# Editing a minibinder against a MarR family regulator

The target is a DNA-binding MarR family transcriptional regulator from Eubacteriales, possibly a single domain of it: MLDQEFERLYLRLRATYYRRMVSRIGTREGSLSATESFCVEIIYLLGTPTVSKFAQFLNISLPNATYKINRLINKGYVEKEISSEDHREIYLTVTPKFSNYYGLKNIDIAKMMKNIHEKFSKQEIEQLESMVKKICKECFPDFELSSSRN

The starting design is a 91-residue minibinder: DEEEDRNLVIAMELLFAVDMIEDDYEDKEEEDDEEDEEDREMKLMLLMMIYQKLQDLLKKIKKNGRLGSAATKVVKLAMKSAEKFYEKIDN

Modelled complex:
Amino acid sequence: MLDQEFERLYLRLRATYYRRMVSRIGTREGSLSATESFCVEIIYLLGTPTVSKFAQFLNISLPNATYKINRLINKGYVEKEISSEDHREIYLTVTPKFSNYYGLKNIDIAKMMKNIHEKFSKQEIEQLESMVKKICKECFPDFELSSSRN
Amino acid sequence: DEEEDRNLVIAMELLFAVDMIEDDYEDKEEEDDEEDEEDREMKLMLLMMIYQKLQDLLKKIKKNGRLGSAATKVVKLAMKSAEKFYEKIDN
């Protein structure tokens, strides 16, 4: 049944994501807690968000978001940048410390995609791409991530 | 392998649970909340429950010969974190 196969796929994708996260948490230089690692991931996914956008995405107060961000800054994973055009705009960027530890370069995903290209015909890949595109655009109706701009 | 992937997901969710309890404790410590003793006892109970679940998962991983897995690494991290935090607040 399609529902069961999607649940299995989702489990495998979650594990792939967690595997990348665990390789960063378990190093001496990756002394992030699991919740801190999640917060840095969200900042990365939101693509240099404001403090306000970060707070809104997590549905937390601005003071709480600032507290979490300051912890990440103190650990060297996040920086604040003030917009040269609007001094009231404070943007969050991940540092090379995060990028270096996160930088397995999606090896597990690349391996999965290699296997997909080997196991499926060109026509099947094209159909899959079309169906995934439609799912991403039309089957998540209640909110948008900033990554939806891509 | 789906079993390894399932073990990893469970282990990570338990680690998140430990970290969330710790985050809540740190937030209330800053507020100096009057409900500290009852809330503290609940946190200790939750940590013990999580620790037991981590022990059970580790036992399953060992029984299935998967001690070299990423899930094992996460279980050990979560158990250490839970032990350290439990000792911190048990006083």

The site is mostly helical. Target Tyr18, Met21, Val22, Ala34 and Phe38 form a largely nonpolar middle, flanked by target Arg8, Arg12, Arg14 and Arg19 on one side and Lys68 and Arg71 on the other. The binder lays its first helix across this surface, supported by its third.

All structures and outcomes here are computed predictions, with no experimental confirmation. Each candidate is compared with the working design, initially the starting sequence. Residues belong to the binder unless assigned to the target.

## 1. Phe16 to Arg

How does editing Phe16 to Arg affect affinity?

Result: Predicted affinity falls sharply. Phe16, in the first helix, rests against target Met21, Ala34, Thr35 and Phe38. With Arg, the binder cannot be placed reliably, probably because this mostly nonpolar patch accommodates a charge poorly.

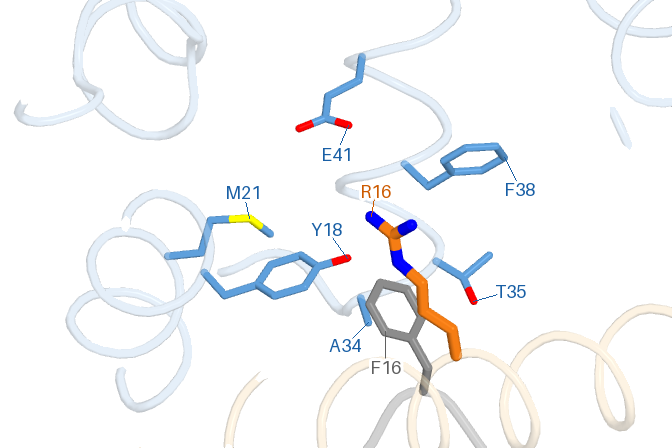
Phe16 to Arg, old side chain gray and new orange, with target Tyr18, Met21, Ala34 and Phe38 in blue. In every panel, a dashed line is a polar contact in that particular model; the text counts only contacts that most of the models share.

## 2. Glu30 to Thr

True or false: Glu30 to Thr strengthens binding?

Result: False; predicted binding is essentially unchanged. Glu30, late in the first helix, only grazes target Tyr67, and Thr makes no lasting contact, so little seems at stake. Glu30 stays.

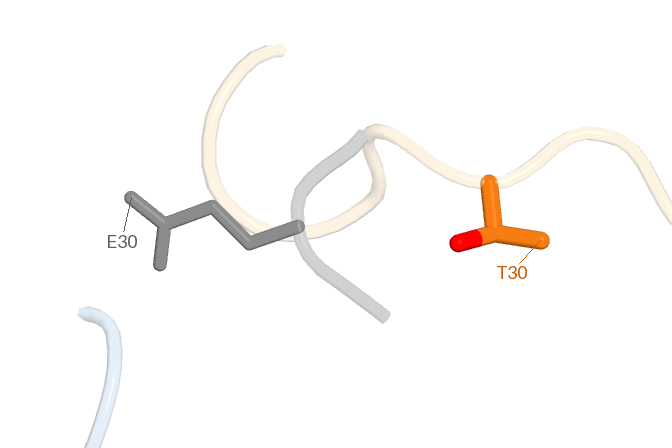
Glu30 to Thr, with the old binder overlaid on the new pose.

## 3. Glu13 to Leu, Asp23 to Phe

What happens to binding with Glu13 to Leu and Asp23 to Phe?

Result: It likely drops steeply, and no reliable complex emerges. Glu13 normally forms a salt bridge with target Arg14, while Asp23 pairs with target Lys68 and Arg71 and hydrogen-bonds to target Thr35. Hydrophobic replacements cannot supply these interactions, though either edit could be responsible.

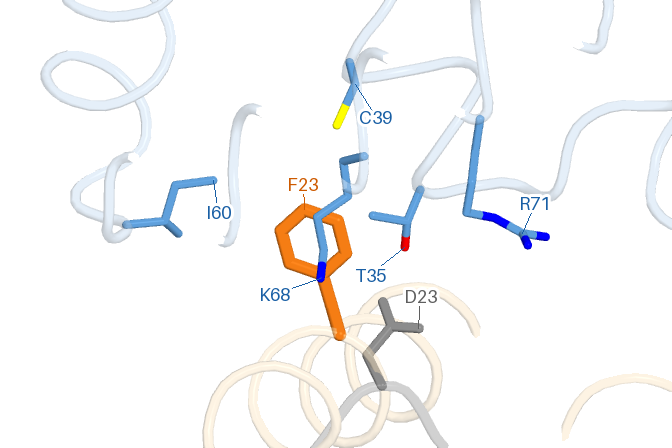
Asp23 to Phe, near target Thr35, Lys68 and Arg71.

## 4. Met20 to Glu, Ser81 to Lys

What effect do Met20 to Glu and Ser81 to Lys have on affinity?

Result: Predicted affinity increases. Met20 only brushes target Thr35, whereas Glu20 forms a salt bridge with target Lys68. Asp23 also gains contact with target Tyr67. In the third helix, Lys81 just reaches target Ser33, where Ser81 has no stable partner. The new charge pair is the likelier cause, but it is not tested alone. Both edits enter the working design.

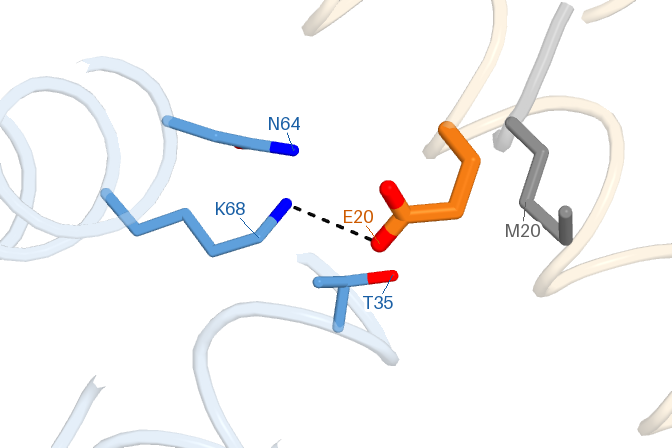
Met20 to Glu, with target Thr35, Asn64 and Lys68.

## 5. Glu2 to Met, Glu13 to Leu

True or false: Glu2 to Met with Glu13 to Leu tightens binding?

Result: False; modelled binding is much weaker. Met2 lies against target Arg8, Leu11 and Arg12 but gives up the salt bridge to the first of these. Leu13 loses the bridge to target Arg14, and Asp5 stops packing against target Arg12. Nonpolar contact appears a poor substitute for charge pairing on this flank.

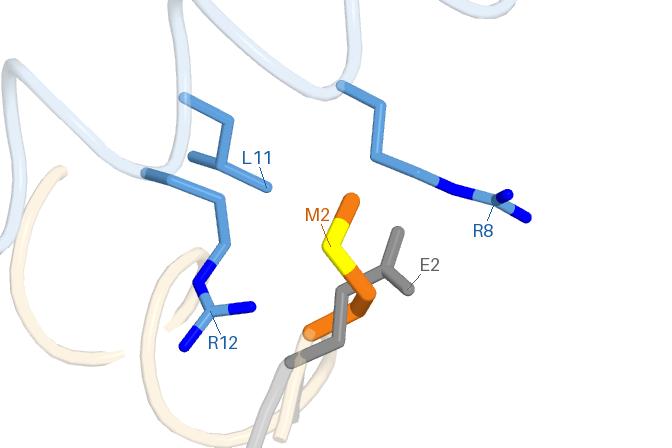
Glu2 to Met, beside target Arg8, Leu11 and Arg12.

## 6. Glu26 to Gln, Leu77 to Ala

Where does binding go with Glu26 to Gln and Leu77 to Ala?

Result: It likely goes down. Gln26 keeps the contact with target Tyr67, while Ala77, in the third helix, loses a faint touch on target Ile25. These small changes do not clearly explain the decline.

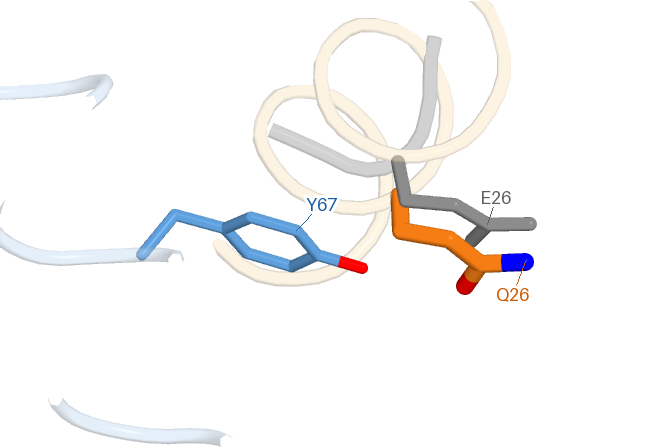
Glu26 to Gln, beside target Tyr67.

## 7. Glu13 to Asn, Asp23 to Glu

How does affinity respond to Glu13 to Asn and Asp23 to Glu?

Result: Computed affinity decreases. Neutral Asn13 loses the salt bridge to target Arg14. Glu23 retains target Tyr67 and Lys68 as partners, but its longer side chain approaches the like charge of target Glu36. Glu26 also loses contact with target Tyr67. Lost attraction and added repulsion may both contribute.

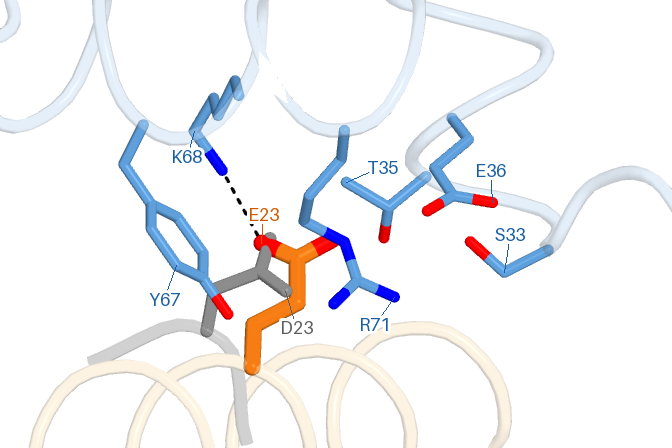
Asp23 to Glu, among target Glu36, Tyr67, Lys68 and Arg71.

## 8. Val9 to Lys, Met12 to Leu

True or false: Val9 to Lys with Met12 to Leu improves binding?

Result: False; predicted binding is far weaker, with no dependable docking arrangement. Val9 nestles among target Leu11, Arg14, Ala15 and Tyr18, and Met12 meets target Tyr18 and Met21. A long, positive Lys plausibly fits badly here, although branched Leu may also fit less well than flexible Met.

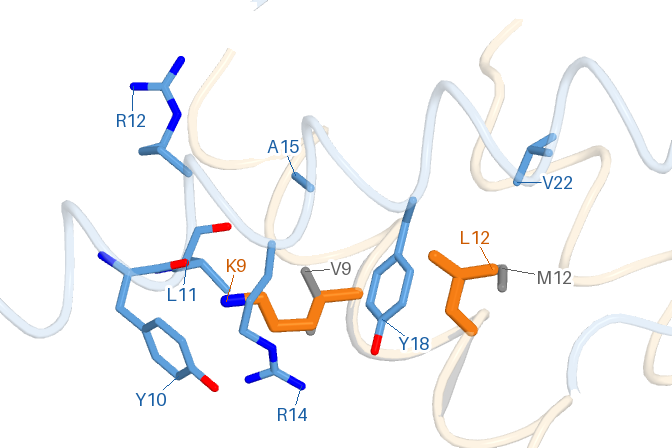
Val9 to Lys and Met12 to Leu, overlaid on the earlier pose, with target Leu11, Arg14, Ala15 and Tyr18.

## 9. Arg6 to Val

What happens to binding when Arg6 becomes Val?

Result: It likely stays put. Both side chains lean on target Leu11, suggesting that this contact needs no charge. Lys73 gains a hydrogen bond to the backbone of target Val22 without evident benefit, and the edit is not kept.

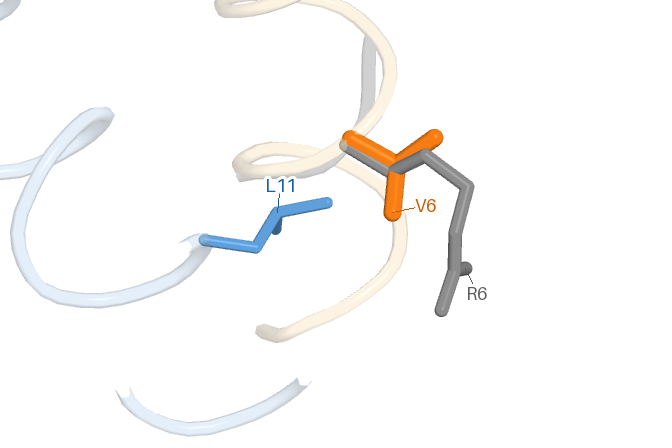
Arg6 to Val, next to target Leu11.

## 10. Leu15 to Tyr

What does Leu15 to Tyr do to affinity?

Result: Predicted affinity decreases. Leu15 sits against target Ala34; Tyr instead contacts target Ile25 and hydrogen-bonds to its backbone. Glu30, Val74 and Leu77 gain contacts, but Phe16 loses target Thr35 and Phe38, and Asp19 loses its bond to the target Thr35 backbone. The larger ring seems to trade central contacts for peripheral ones.

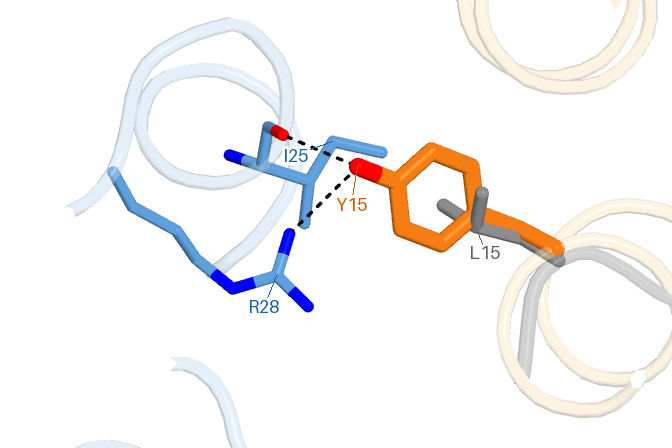
Leu15 to Tyr, with target Ile25 and Arg28 and the old binder overlaid on the new pose.

## 11. Asp19 to Glu

True or false: Asp19 to Glu strengthens binding?

Result: True, predicted binding improves. Asp19 engages only target Thr35. Glu preserves those hydrogen bonds, adds one to the target Ala34 backbone, and lies along target Ser33 through Thr35. Elsewhere, Glu20 gains a hydrogen bond to target Asn64, and Lys73 one to the target Val22 backbone. The extra methylene probably lets the carboxylate reach more backbone donors. Glu19 joins the working design.

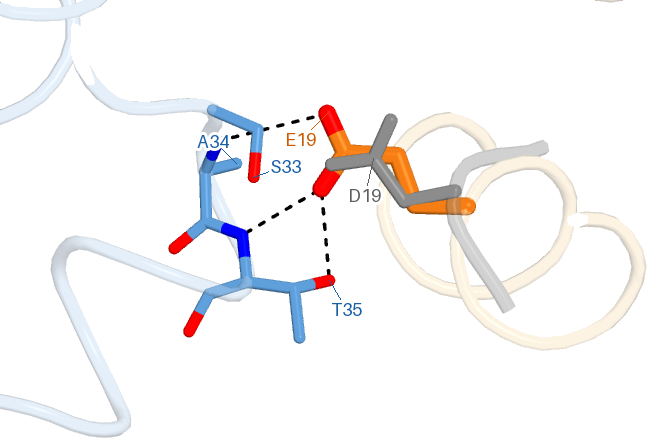
Asp19 to Glu, with target Ser33, Ala34 and Thr35.

## 12. Glu2 to Asp, Met12 to Asn

How does binding fare with Glu2 to Asp and Met12 to Asn?

Result: It likely falls a long way, leaving the binder's placement uncertain. Shorter Asp may strain the salt bridge to target Arg8, while polar Asn may not replace Met12 against target Tyr18 and Met21. Neither edit is isolated.

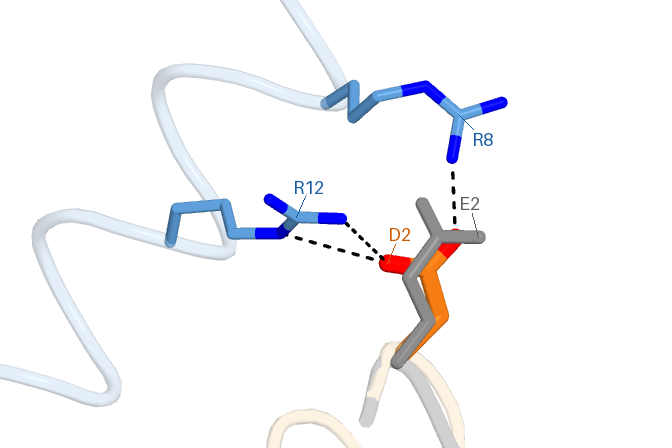
Glu2 to Asp, near target Arg8 and Arg12.

## 13. Glu20 to His, Asp27 to Gln

How do Glu20 to His and Asp27 to Gln affect affinity?

Result: No discernible effect is predicted. His20 gives up the bonds to target Asn64 and Lys68. Gln27 keeps target Pro63 and exchanges target Asn64 for Tyr67, which Glu30 now also contacts. Losses and gains may cancel, and neither edit is kept.

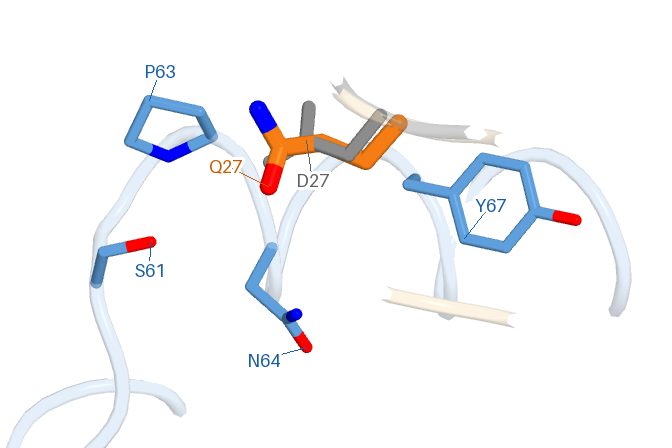
Asp27 to Gln, with target Pro63, Asn64 and Tyr67.

## 14. Asp1 to Ser

True or false: Asp1 to Ser enhances binding?

Result: False; modelled binding is about the same. Either residue at this chain end merely skims target Arg12, which probably explains the indifference. Asp1 remains.

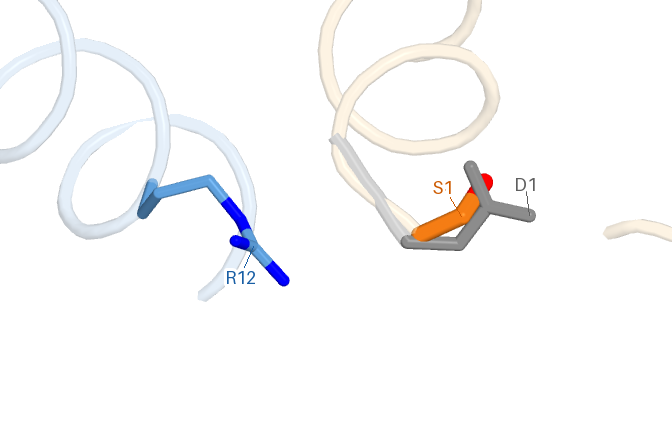
Asp1 to Ser, near target Arg12.

## 15. Ile10 to Glu, Asp27 to Leu

What happens to binding with Ile10 to Glu and Asp27 to Leu?

Result: It likely goes up. Leu27 loses a backbone hydrogen bond with target Asn64 but still rests against it and target Pro63, whose ring may suit a nonpolar neighbor. Position 10 makes no stable contact either way, though Glu could complement the arginine-rich flank from a distance. The credit cannot be divided, and both edits enter the working design.

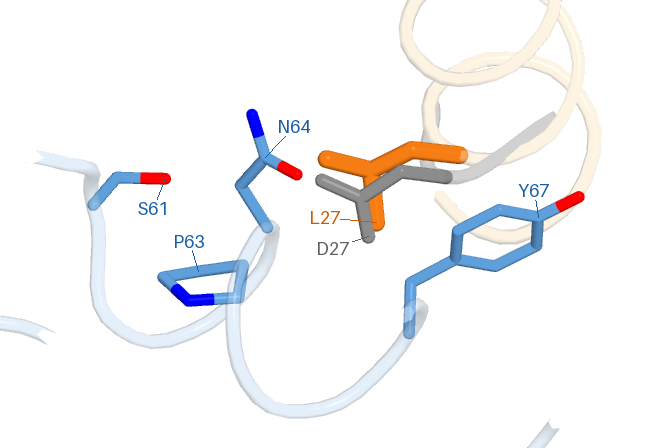
Asp27 to Leu, with target Pro63, Asn64 and Tyr67.

## 16. Asp32 to Asn

What is the effect of Asp32 to Asn on affinity?

Result: Computed affinity shows no clear change. Neither side chain at this loop position engages the target consistently, and Asp32 stays.

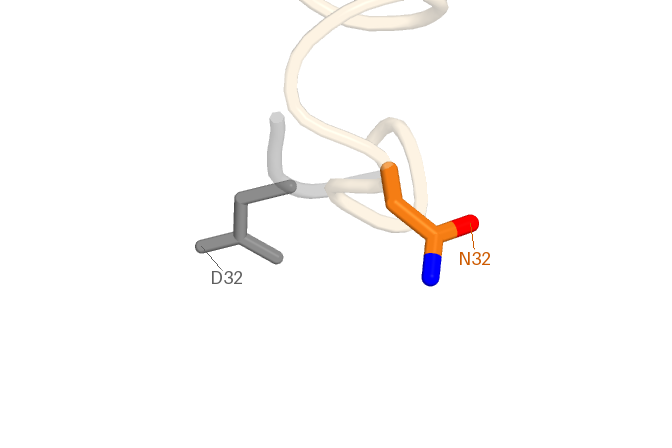
Asp32 to Asn, with the old binder superimposed on the new pose.

## 17. Ala70 to Asp, Lys80 to Arg

True or false: Ala70 to Asp with Lys80 to Arg strengthens binding?

Result: False; predicted binding holds steady. Both third-helix positions start without stable contacts. Asp70 gains a salt bridge with target Arg19 and meets target Val22, while Arg80 remains unengaged. The cost of shedding water may offset the new pairing. Neither edit is kept.

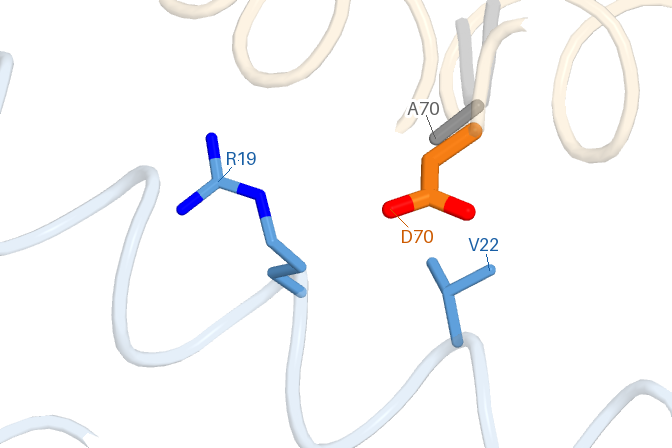
Ala70 to Asp, beside target Arg19 and Val22.

## 18. Phe16 to Asn, Glu31 to Met

Where does binding go with Phe16 to Asn and Glu31 to Met?

Result: It likely goes down. Phe16 contacts target Tyr18, Met21, Ala34, Thr35 and Phe38, whereas Asn scarcely reaches target Thr35. Position 31 grazes target Pro63 either way, so losing the ring is the more plausible cause.

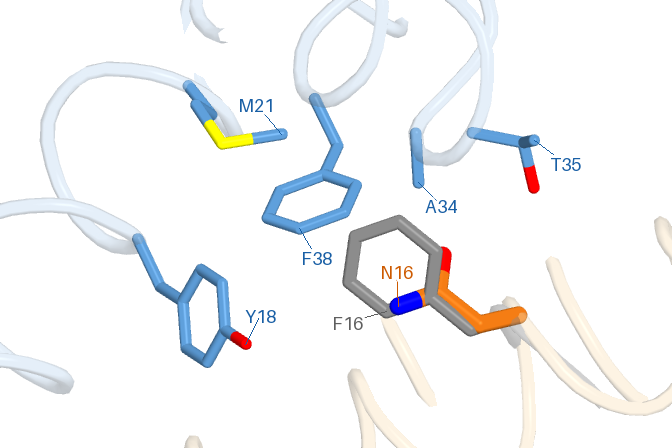
Phe16 to Asn, among target Tyr18, Met21, Ala34, Thr35 and Phe38.

## The final design

Candidate 15 is the best overall, predicted to bind far better than the start. It carries Ile10 to Glu, Asp19 to Glu, Met20 to Glu, Asp27 to Leu and Ser81 to Lys.

Its sequence is: DEEEDRNLVEAMELLFAVEEIEDDYELKEEEDDEEDEEDREMKLMLLMMIYQKLQDLLKKIKKNGRLGSAATKVVKLAMKKAEKFYEKIDN

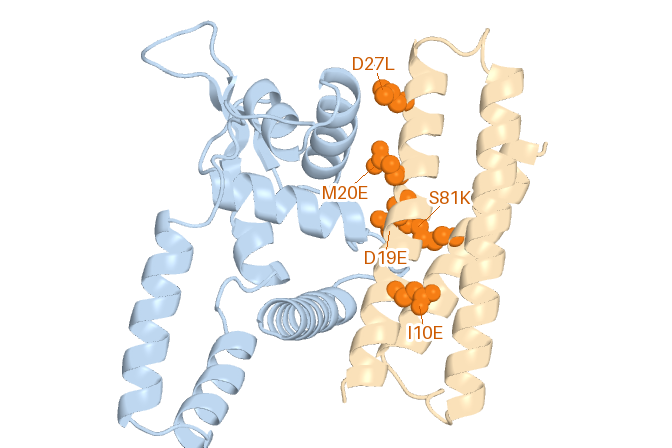
The final complex, with the target pale blue, the binder pale orange and side chains that differ from the start as orange spheres.

## What this target wants

The predictions favor a helix with a nonpolar center and acidic flanks. Val9, Met12, Leu15 and aromatic Phe16 cover the surface around target Tyr18, Ala34 and Phe38. On one side, Glu2, Asp5 and Glu13 pair with target arginines. On the other, Glu19 reaches the backbone of target Ala34 and Thr35, Glu20 and Asp23 pair with target Lys68, and Leu27 meets target Pro63. Single edits support the choices at positions 15, 16 and 19; the others rest on paired edits or contacts alone.

The predictions disfavor charged or polar residues in the nonpolar center, a bulky ring at position 15 and, judging from paired edits, losing the acid at position 13. They favor preserving the central contacts over collecting new ones at the rim.